# Side-chain changes in a minibinder against a Leptospira zeta toxin family protein

The target was a zeta toxin family protein from Leptospira, possibly a single domain of it, with the sequence: MKIVIVAGPNGAGKTTFARFFLGSMPEISHYLNADTIAAGLAPLKPEAAAVEAGRFLLTQMDQLVGQKINFAFETTLSSKNYLRRIRIWKACGYDVRLVFLSLPSQDFAINRVKQRVKQGGHNIPEKVIRRRFNRGLENLDAYKKIVTTWQVFDNSVTPPILIESSDVQNEKRKK

The starting minibinder had 65 residues: MLYKKMTVKEALDFVEEYGTPEGFFEYVNEFTDDDLTDEEFDKYAKYYLEDMKVALNTLLKEANQ

Computed backbone of the complex, before any changes:
Amino acid sequence: MKIVIVAGPNGAGKTTFARFFLGSMPEISHYLNADTIAAGLAPLKPEAAAVEAGRFLLTQMDQLVGQKINFAFETTLSSKNYLRRIRIWKACGYDVRLVFLSLPSQDFAINRVKQRVKQGGHNIPEKVIRRRFNRGLENLDAYKKIVTTWQVFDNSVTPPILIESSDVQNEKRKK
Amino acid sequence: MLYKKMTVKEALDFVEEYGTPEGFFEYVNEFTDDDLTDEEFDKYAKYYLEDMKVALNTLLKEANQ
């Protein structure tokens, strides 16, 4: 049983990378994106949409785990929300794989979001981009310690370049 | 954060930052690092919606100037 976490800051290209990466993994049958869920709710109460999408996301994850279904989802890792869930998923027999898409700087992430906005994408305030960038990096070490395997890619270039993986990092720590 | 009042900038930032599911989960980090029970989800959802109401009312007032 497999769960894939596609992680990285805003502007890292998570959704595009996930479509390419998961296209080679036919065993992954469900892809969860909370922003897509929120967009599909068409809320009568716009202020409630984020709460409703968040509840639906967590309920869907719990249902998929209960059914032993493989799935993937994306996150900035700016929240510790998934740490306890990952432990539960592993106890249920899941291999949990984290793929983190790195960008070289906060300014690079901000410029990527600005380019996306020029092309009709959603804007995100610079303060939010910087905070999520920092929190994602801060939390990355905690997530690395509890996932089954992980890789970090530099996604500032095409094709993405593998920078680190759990196998290489474990060898260095054994020195 | 439970806001009593916001500036226009704070209200804009709140809506854009916390108006997504990840934003709600980041908001919850102000109160706990633990996975949420249904009761905790509902409690923090109430706090979030109260702050969002302050933000939206602030923006509505600004738009009516």

The site on the target included a largely nonpolar helical surface (A50, V51, G54, L57, L58) bordered by E47 and R55. It extended across the T76–N81 loop to basic helical patches around R84 and R87 and around K127, R131, R132 and R135.

All structures and effects on binding described here were computed, and none was measured. Each candidate was made from the best design so far, called the reference, and compared with it. Changes always refer to binder residues.

## The binder's loop and the surface around target V51

The first candidate, D35N, outperformed the starting design in silico. The starting design could not be placed reliably on the target, whereas the candidate could, with its loop residue N35 against target R84. Removing a negative charge beside an arginine is not an obvious gain, so the contact left the result unexplained. This candidate became the reference.

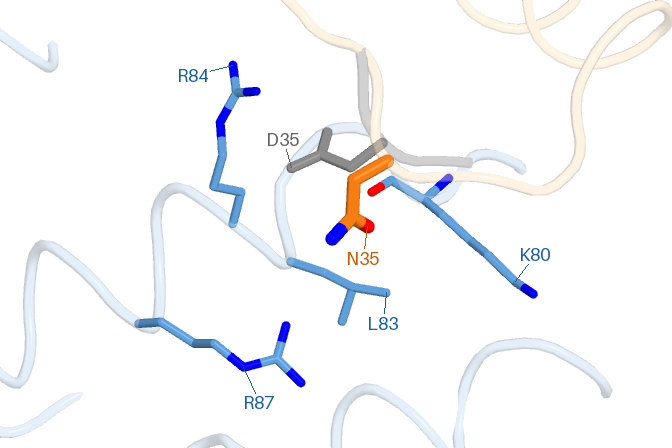
Binder change D35N near target K80, L83, R84 and R87, with the old binder overlaid on the new pose (old side chain gray, new orange, target residues blue). The close-ups each come from a single predicted structure, whose polar contacts are dashed; the text counts only contacts that most of the models share.

With F24E+F41V, computed binding went down sharply. Binder F24 in helix 2 and F41 in helix 3 had both rested on target V51, with F41 also reaching R55 and L58. The candidate had no dependable pose and was dropped. A charge beside a nonpolar surface and a shorter side chain over it were both plausible causes.

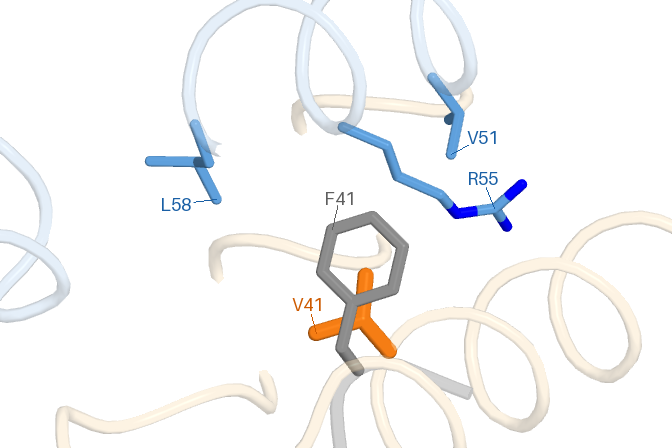
Binder change F41V beside target V51, R55 and L58.

F41Y+L56Y was favored by the calculation and carried forward. Binder Y41 still lay against target R55 and L58, now met G54, and hydrogen-bonded to the backbone of V51 and R55. Further along helix 3, Y56 touched target E47 as the leucine had. The hydroxyl at position 41 offered a likely explanation, adding polar anchoring to an aromatic ring, but neither change was tested alone.

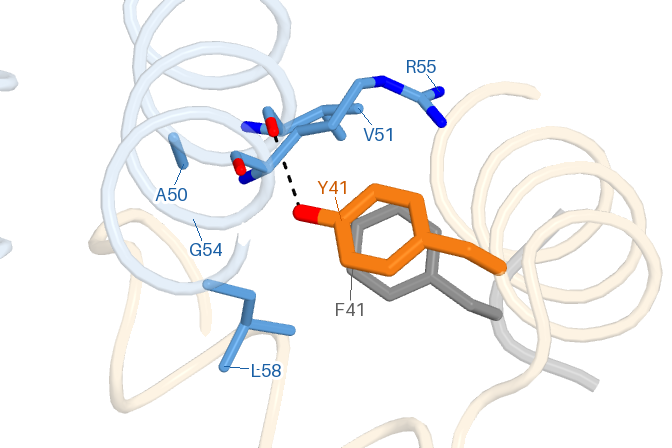
Binder change F41Y among target A50, V51, G54, R55 and L58.

## Helices 1 and 2, the basic patch and target T76

D13E+T20L+E26Q+Y48T underperformed badly in silico. In the reference, binder D13 formed a salt bridge with target K127, T20 hydrogen-bonded to target R132, and Y48 covered target E47 and V51. Binder E26 paired with target R131 and R132 and hydrogen-bonded to S78. No reliable complex emerged for the candidate, perhaps partly because a neutral glutamine cannot form those salt bridges.

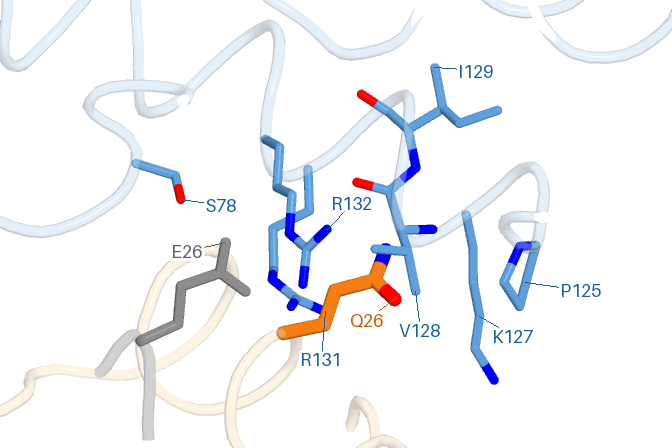
Binder change E26Q, overlaid on the earlier design's pose, near target S78, K127, R131 and R132.

E17A left computed binding essentially unchanged and was not adopted. In helix 1, E17 had formed salt bridges with target K127 and R131; alanine lost these but still touched V128. Binder Y18 and E30 picked up interactions with target R131, while E26 lost its bridge there. This rearrangement may have made E17 dispensable.

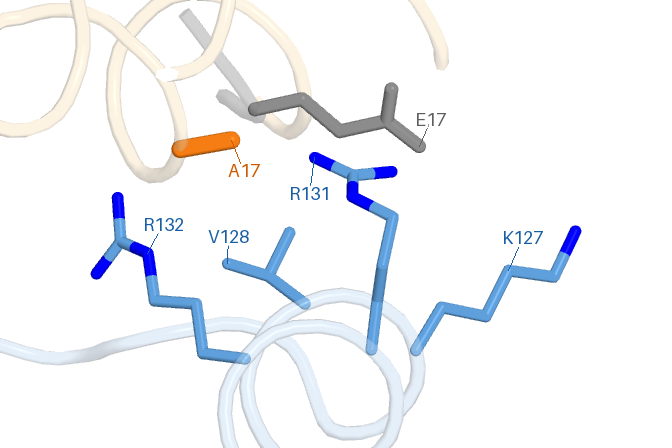
Binder change E17A facing target K127, V128, R131 and R132.

The calculation strongly disfavored P21F+E22L. At the start of helix 2, P21 had nestled against target D35 and the alanines A34, A38, A50 and A53, while binder E22 hydrogen-bonded to target T75 and T76. The candidate could not be positioned with confidence. A phenyl ring may have been too bulky for that space, and a leucine side chain cannot hydrogen-bond.

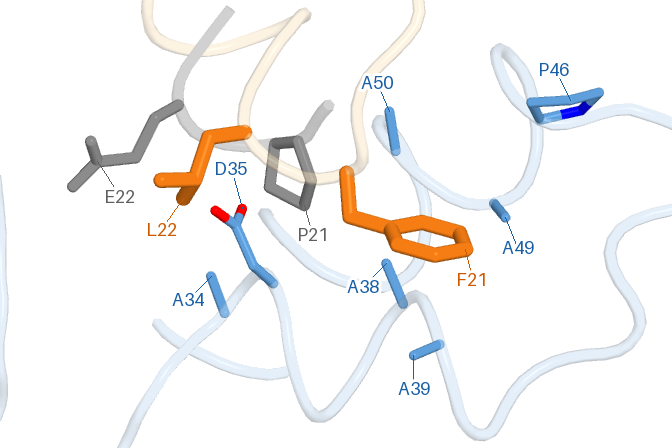
Binder changes P21F+E22L, overlaid on the earlier design's pose, near target A34, D35, A38 and A50.

## The edge at target E47 and the charged contacts

Computed binding went up with G19S+M52F, which became the reference. Binder S19 only grazed target P46, E47 and A50, and F52 in helix 3 lay against target E47 as methionine had. Elsewhere, binder E30 and D34 gained salt bridges to target R135 and R84, respectively, and binder L49 left target V51. The local contacts changed too little to explain the gain clearly.

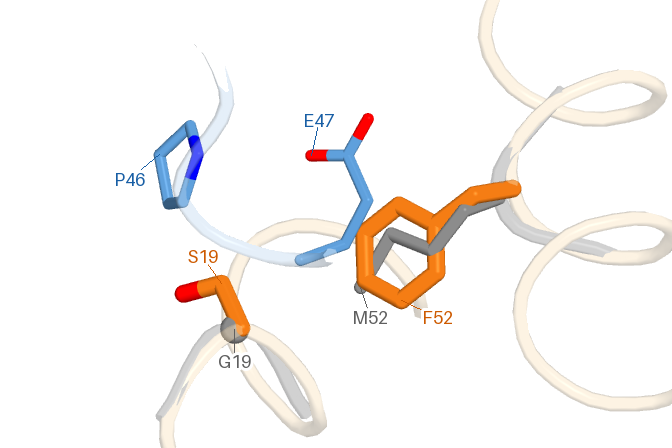
Binder changes G19S+M52F beside target P46 and E47.

D13Y+E16D+E26D+D42M was heavily disfavored by the calculation, and its placement was uncertain. It removed the charges through which binder D13 and D42 had paired with target K127 and R55. It also shortened binder E16, which had touched target P125, and E26, which had reached target S78, R131 and R132. Poorer charge pairing was a reasonable inference, though no single change could be blamed.

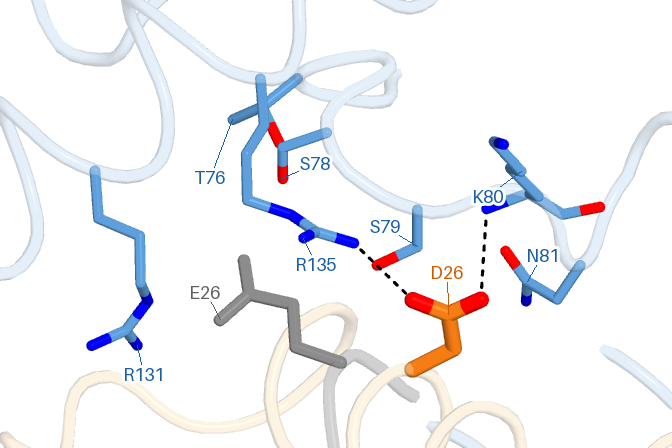
Binder change E26D near target T76, S78, R131 and R135.

E16K+S19V+E22D+Y56R underperformed the reference in silico. Binder K16 lost the contact with target P125, and the shorter D22 gave up the hydrogen bonds to target T75 and T76. Binder V19 settled against target P46, and R56 formed a salt bridge with target E47 in place of tyrosine's packing and hydrogen bond. The contacts suggested that position 22 needed length as well as charge.

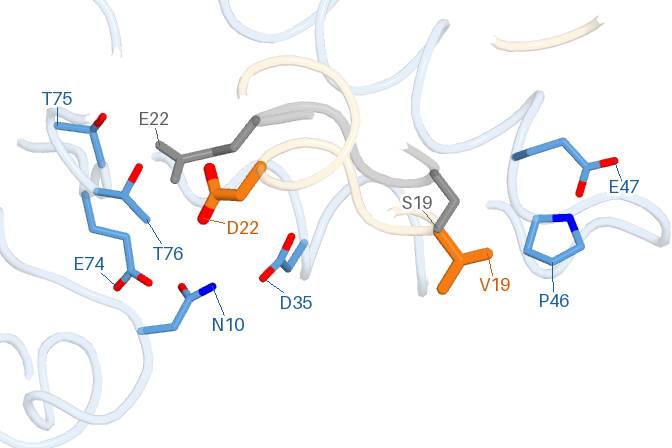
Binder changes E22D+S19V with target D35, P46, E47, T75 and T76.

## Helix 2 between target L57 and the K80 loop

For F25Y+Y56E, computed binding went down. Binder Y25 kept the ring's contacts with target G54, L57, L58 and N81 and added a hydrogen bond to the G54 backbone. However, E56 placed a negative charge next to target E47, and binder T20 and E26 lost links to target R132 and R131, respectively. Either repulsion or the effort of accommodating the hydroxyl could have outweighed the new bond.

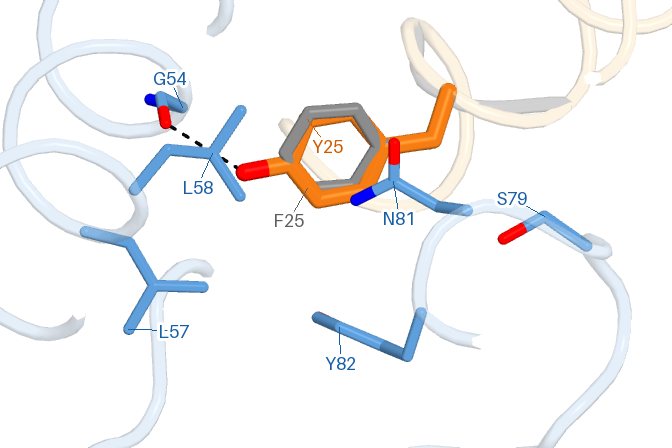
Binder change F25Y among target G54, L57, L58 and N81.

F25D+F52L sent computed binding steeply down and left no trustworthy pose. Binder F25 had covered the mostly nonpolar patch at target G54, L57 and L58, where aspartate would probably fill less space and be costly to strip of water. The simultaneous loss of the F52 ring against target E47 may have contributed.

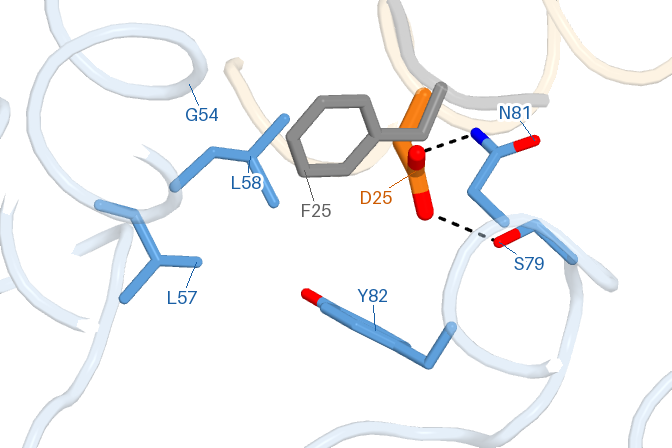
Binder change F25D among target G54, L57, L58 and N81.

The calculation disfavored N29T+F52H. In helix 2, N29 had rested on target S79 and K80 and hydrogen-bonded to the K80 backbone, whereas the shorter, branched threonine hardly reached either. Binder H52 stayed against target E47, and N35 gained a hydrogen bond to target R85. A looser hold on the loop may have been responsible, though histidine's part was unresolved.

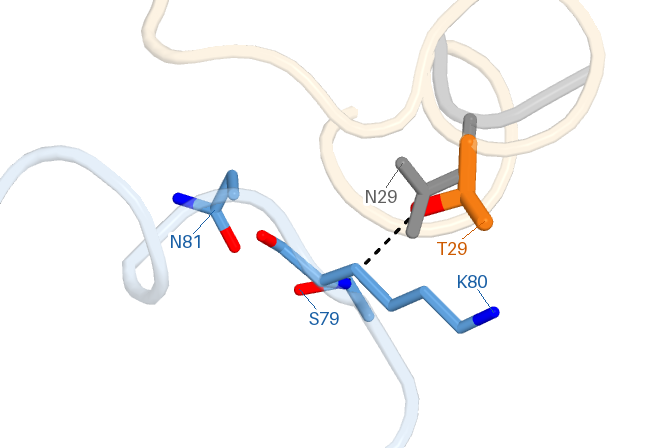
Binder change N29T beside target S79, K80 and N81.

## The rim near target R87 and R135

E30Y+T32V+E40L+N57D outperformed the reference in silico and replaced it. Binder Y30 only brushed target R135, with which glutamate had formed a salt bridge, and positions 32, 40 and 57 had no lasting target contact before or after. In the binder's loop, D34 moved its salt bridge from target R84 to R87 and met L83, while binder N35 hydrogen-bonded to target R84. The benefit may therefore have been indirect, through the seating of this loop.

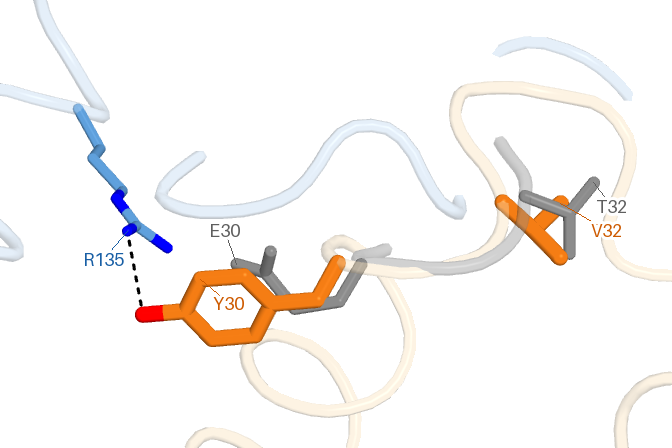
Binder changes E30Y+T32V with target R135.

## The central contacts of helices 2 and 3

E22I+F25E+Y41F+Y48M was strongly disfavored by the calculation. Binder I22 still touched target T76 and R132 but lost the hydrogen bonds and salt bridge to them. Binder E25 left target G54, L57 and L58 for Y82. In helix 3, F41 retained packing without tyrosine's bonds to the target backbone, and M48 scarcely reached target E47 and V51. Both polar and nonpolar anchoring seemed to have suffered.

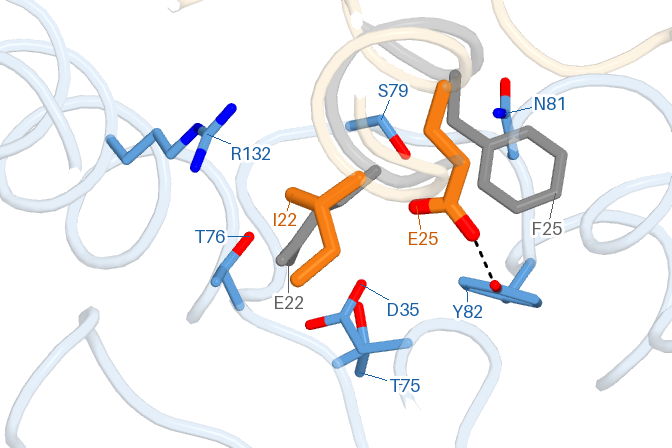
Binder changes E22I+F25E near target D35, T76, N81, Y82 and R132.

P21V performed on a par with the reference in silico and was not retained. Valine kept the contacts with target A34 and A50 and exchanged those with D35 and A38 for A53. This alanine-lined space thus appeared to accept another compact nonpolar residue, consistent with the suspicion that phenylalanine had been too large.

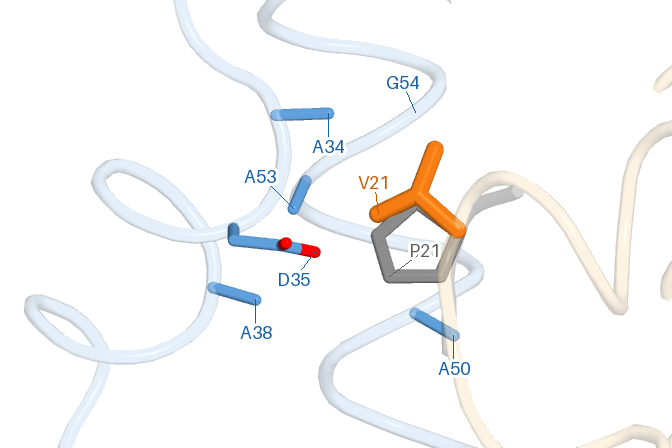
Binder change P21V among target A34, D35, A38, A50 and A53.

Computed binding fell far below the reference with E26D+Y41K. Binder D26 preserved the hydrogen bond to target S78 and the salt bridges with R131 and R132, but lost glutamate's packing. Binder K41 touched only target L58, losing the backbone hydrogen bonds to V51 and R55. Replacing a ring with a positive charge near target R55 seemed the larger disruption, although E26D was never tested alone.

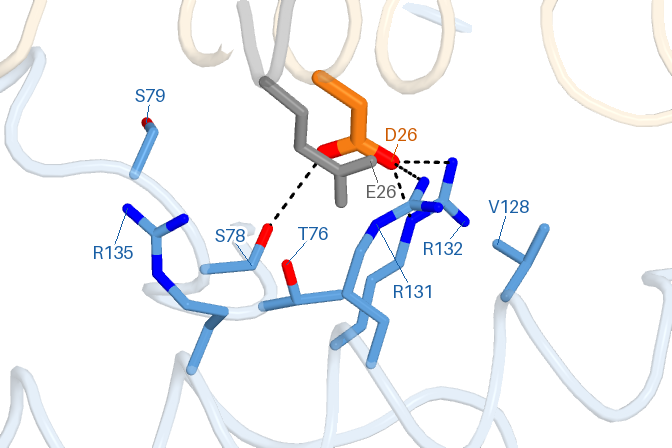
Binder change E26D facing target S78, R131 and R132.

## What the target wants from a binder

The best design was the starting sequence with G19S+E30Y+T32V+D35N+E40L+F41Y+M52F+L56Y+N57D. It far outperformed the start in silico and had a confidently predicted interface.

Its sequence was: MLYKKMTVKEALDFVEEYSTPEGFFEYVNYFVDDNLTDELYDKYAKYYLEDFKVAYDTLLKEANQ

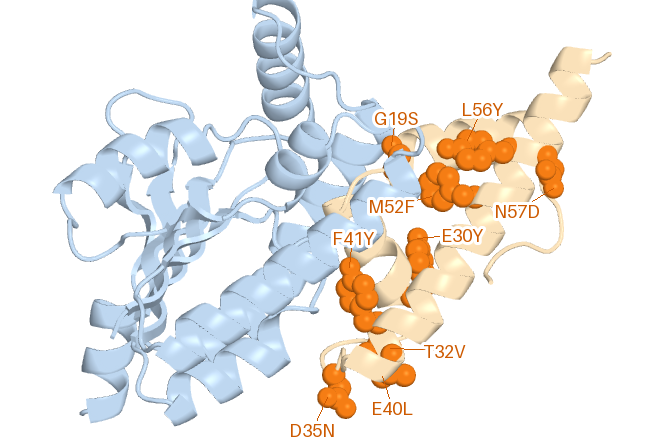
The final complex, with the target pale blue, the binder pale orange and side chains that differ from the start shown as orange spheres.

The predictions favored aromatic cover for target V51, G54, L57 and L58, supplied by binder F24, F25 and Y41, with the tyrosine also bonding to the target backbone. Binder Y48, F52 and Y56 continued this face along target E47, and position 21 suited a compact proline or valine.

Around that core, they favored glutamates at binder 22 and 26, long enough both to pack and to bond between the target's T76–S78 stretch and its arginines R131 and R132. Asparagines at binder 29 and 35 engaged the target's K80 backbone and R84. Binder D13, D34 and D42 paired with target K127, R87 and R55, respectively, whereas the salt bridges of binder E17 were dispensable.

The predictions disfavored candidates that put charges at binder 24, 25 or 41, bulk at 21 or an acid at 56, or that shortened or neutralized the glutamates at 22 and 26. Among the gains, only D35N was isolated, so most of these preferences remained inferences from changes made together.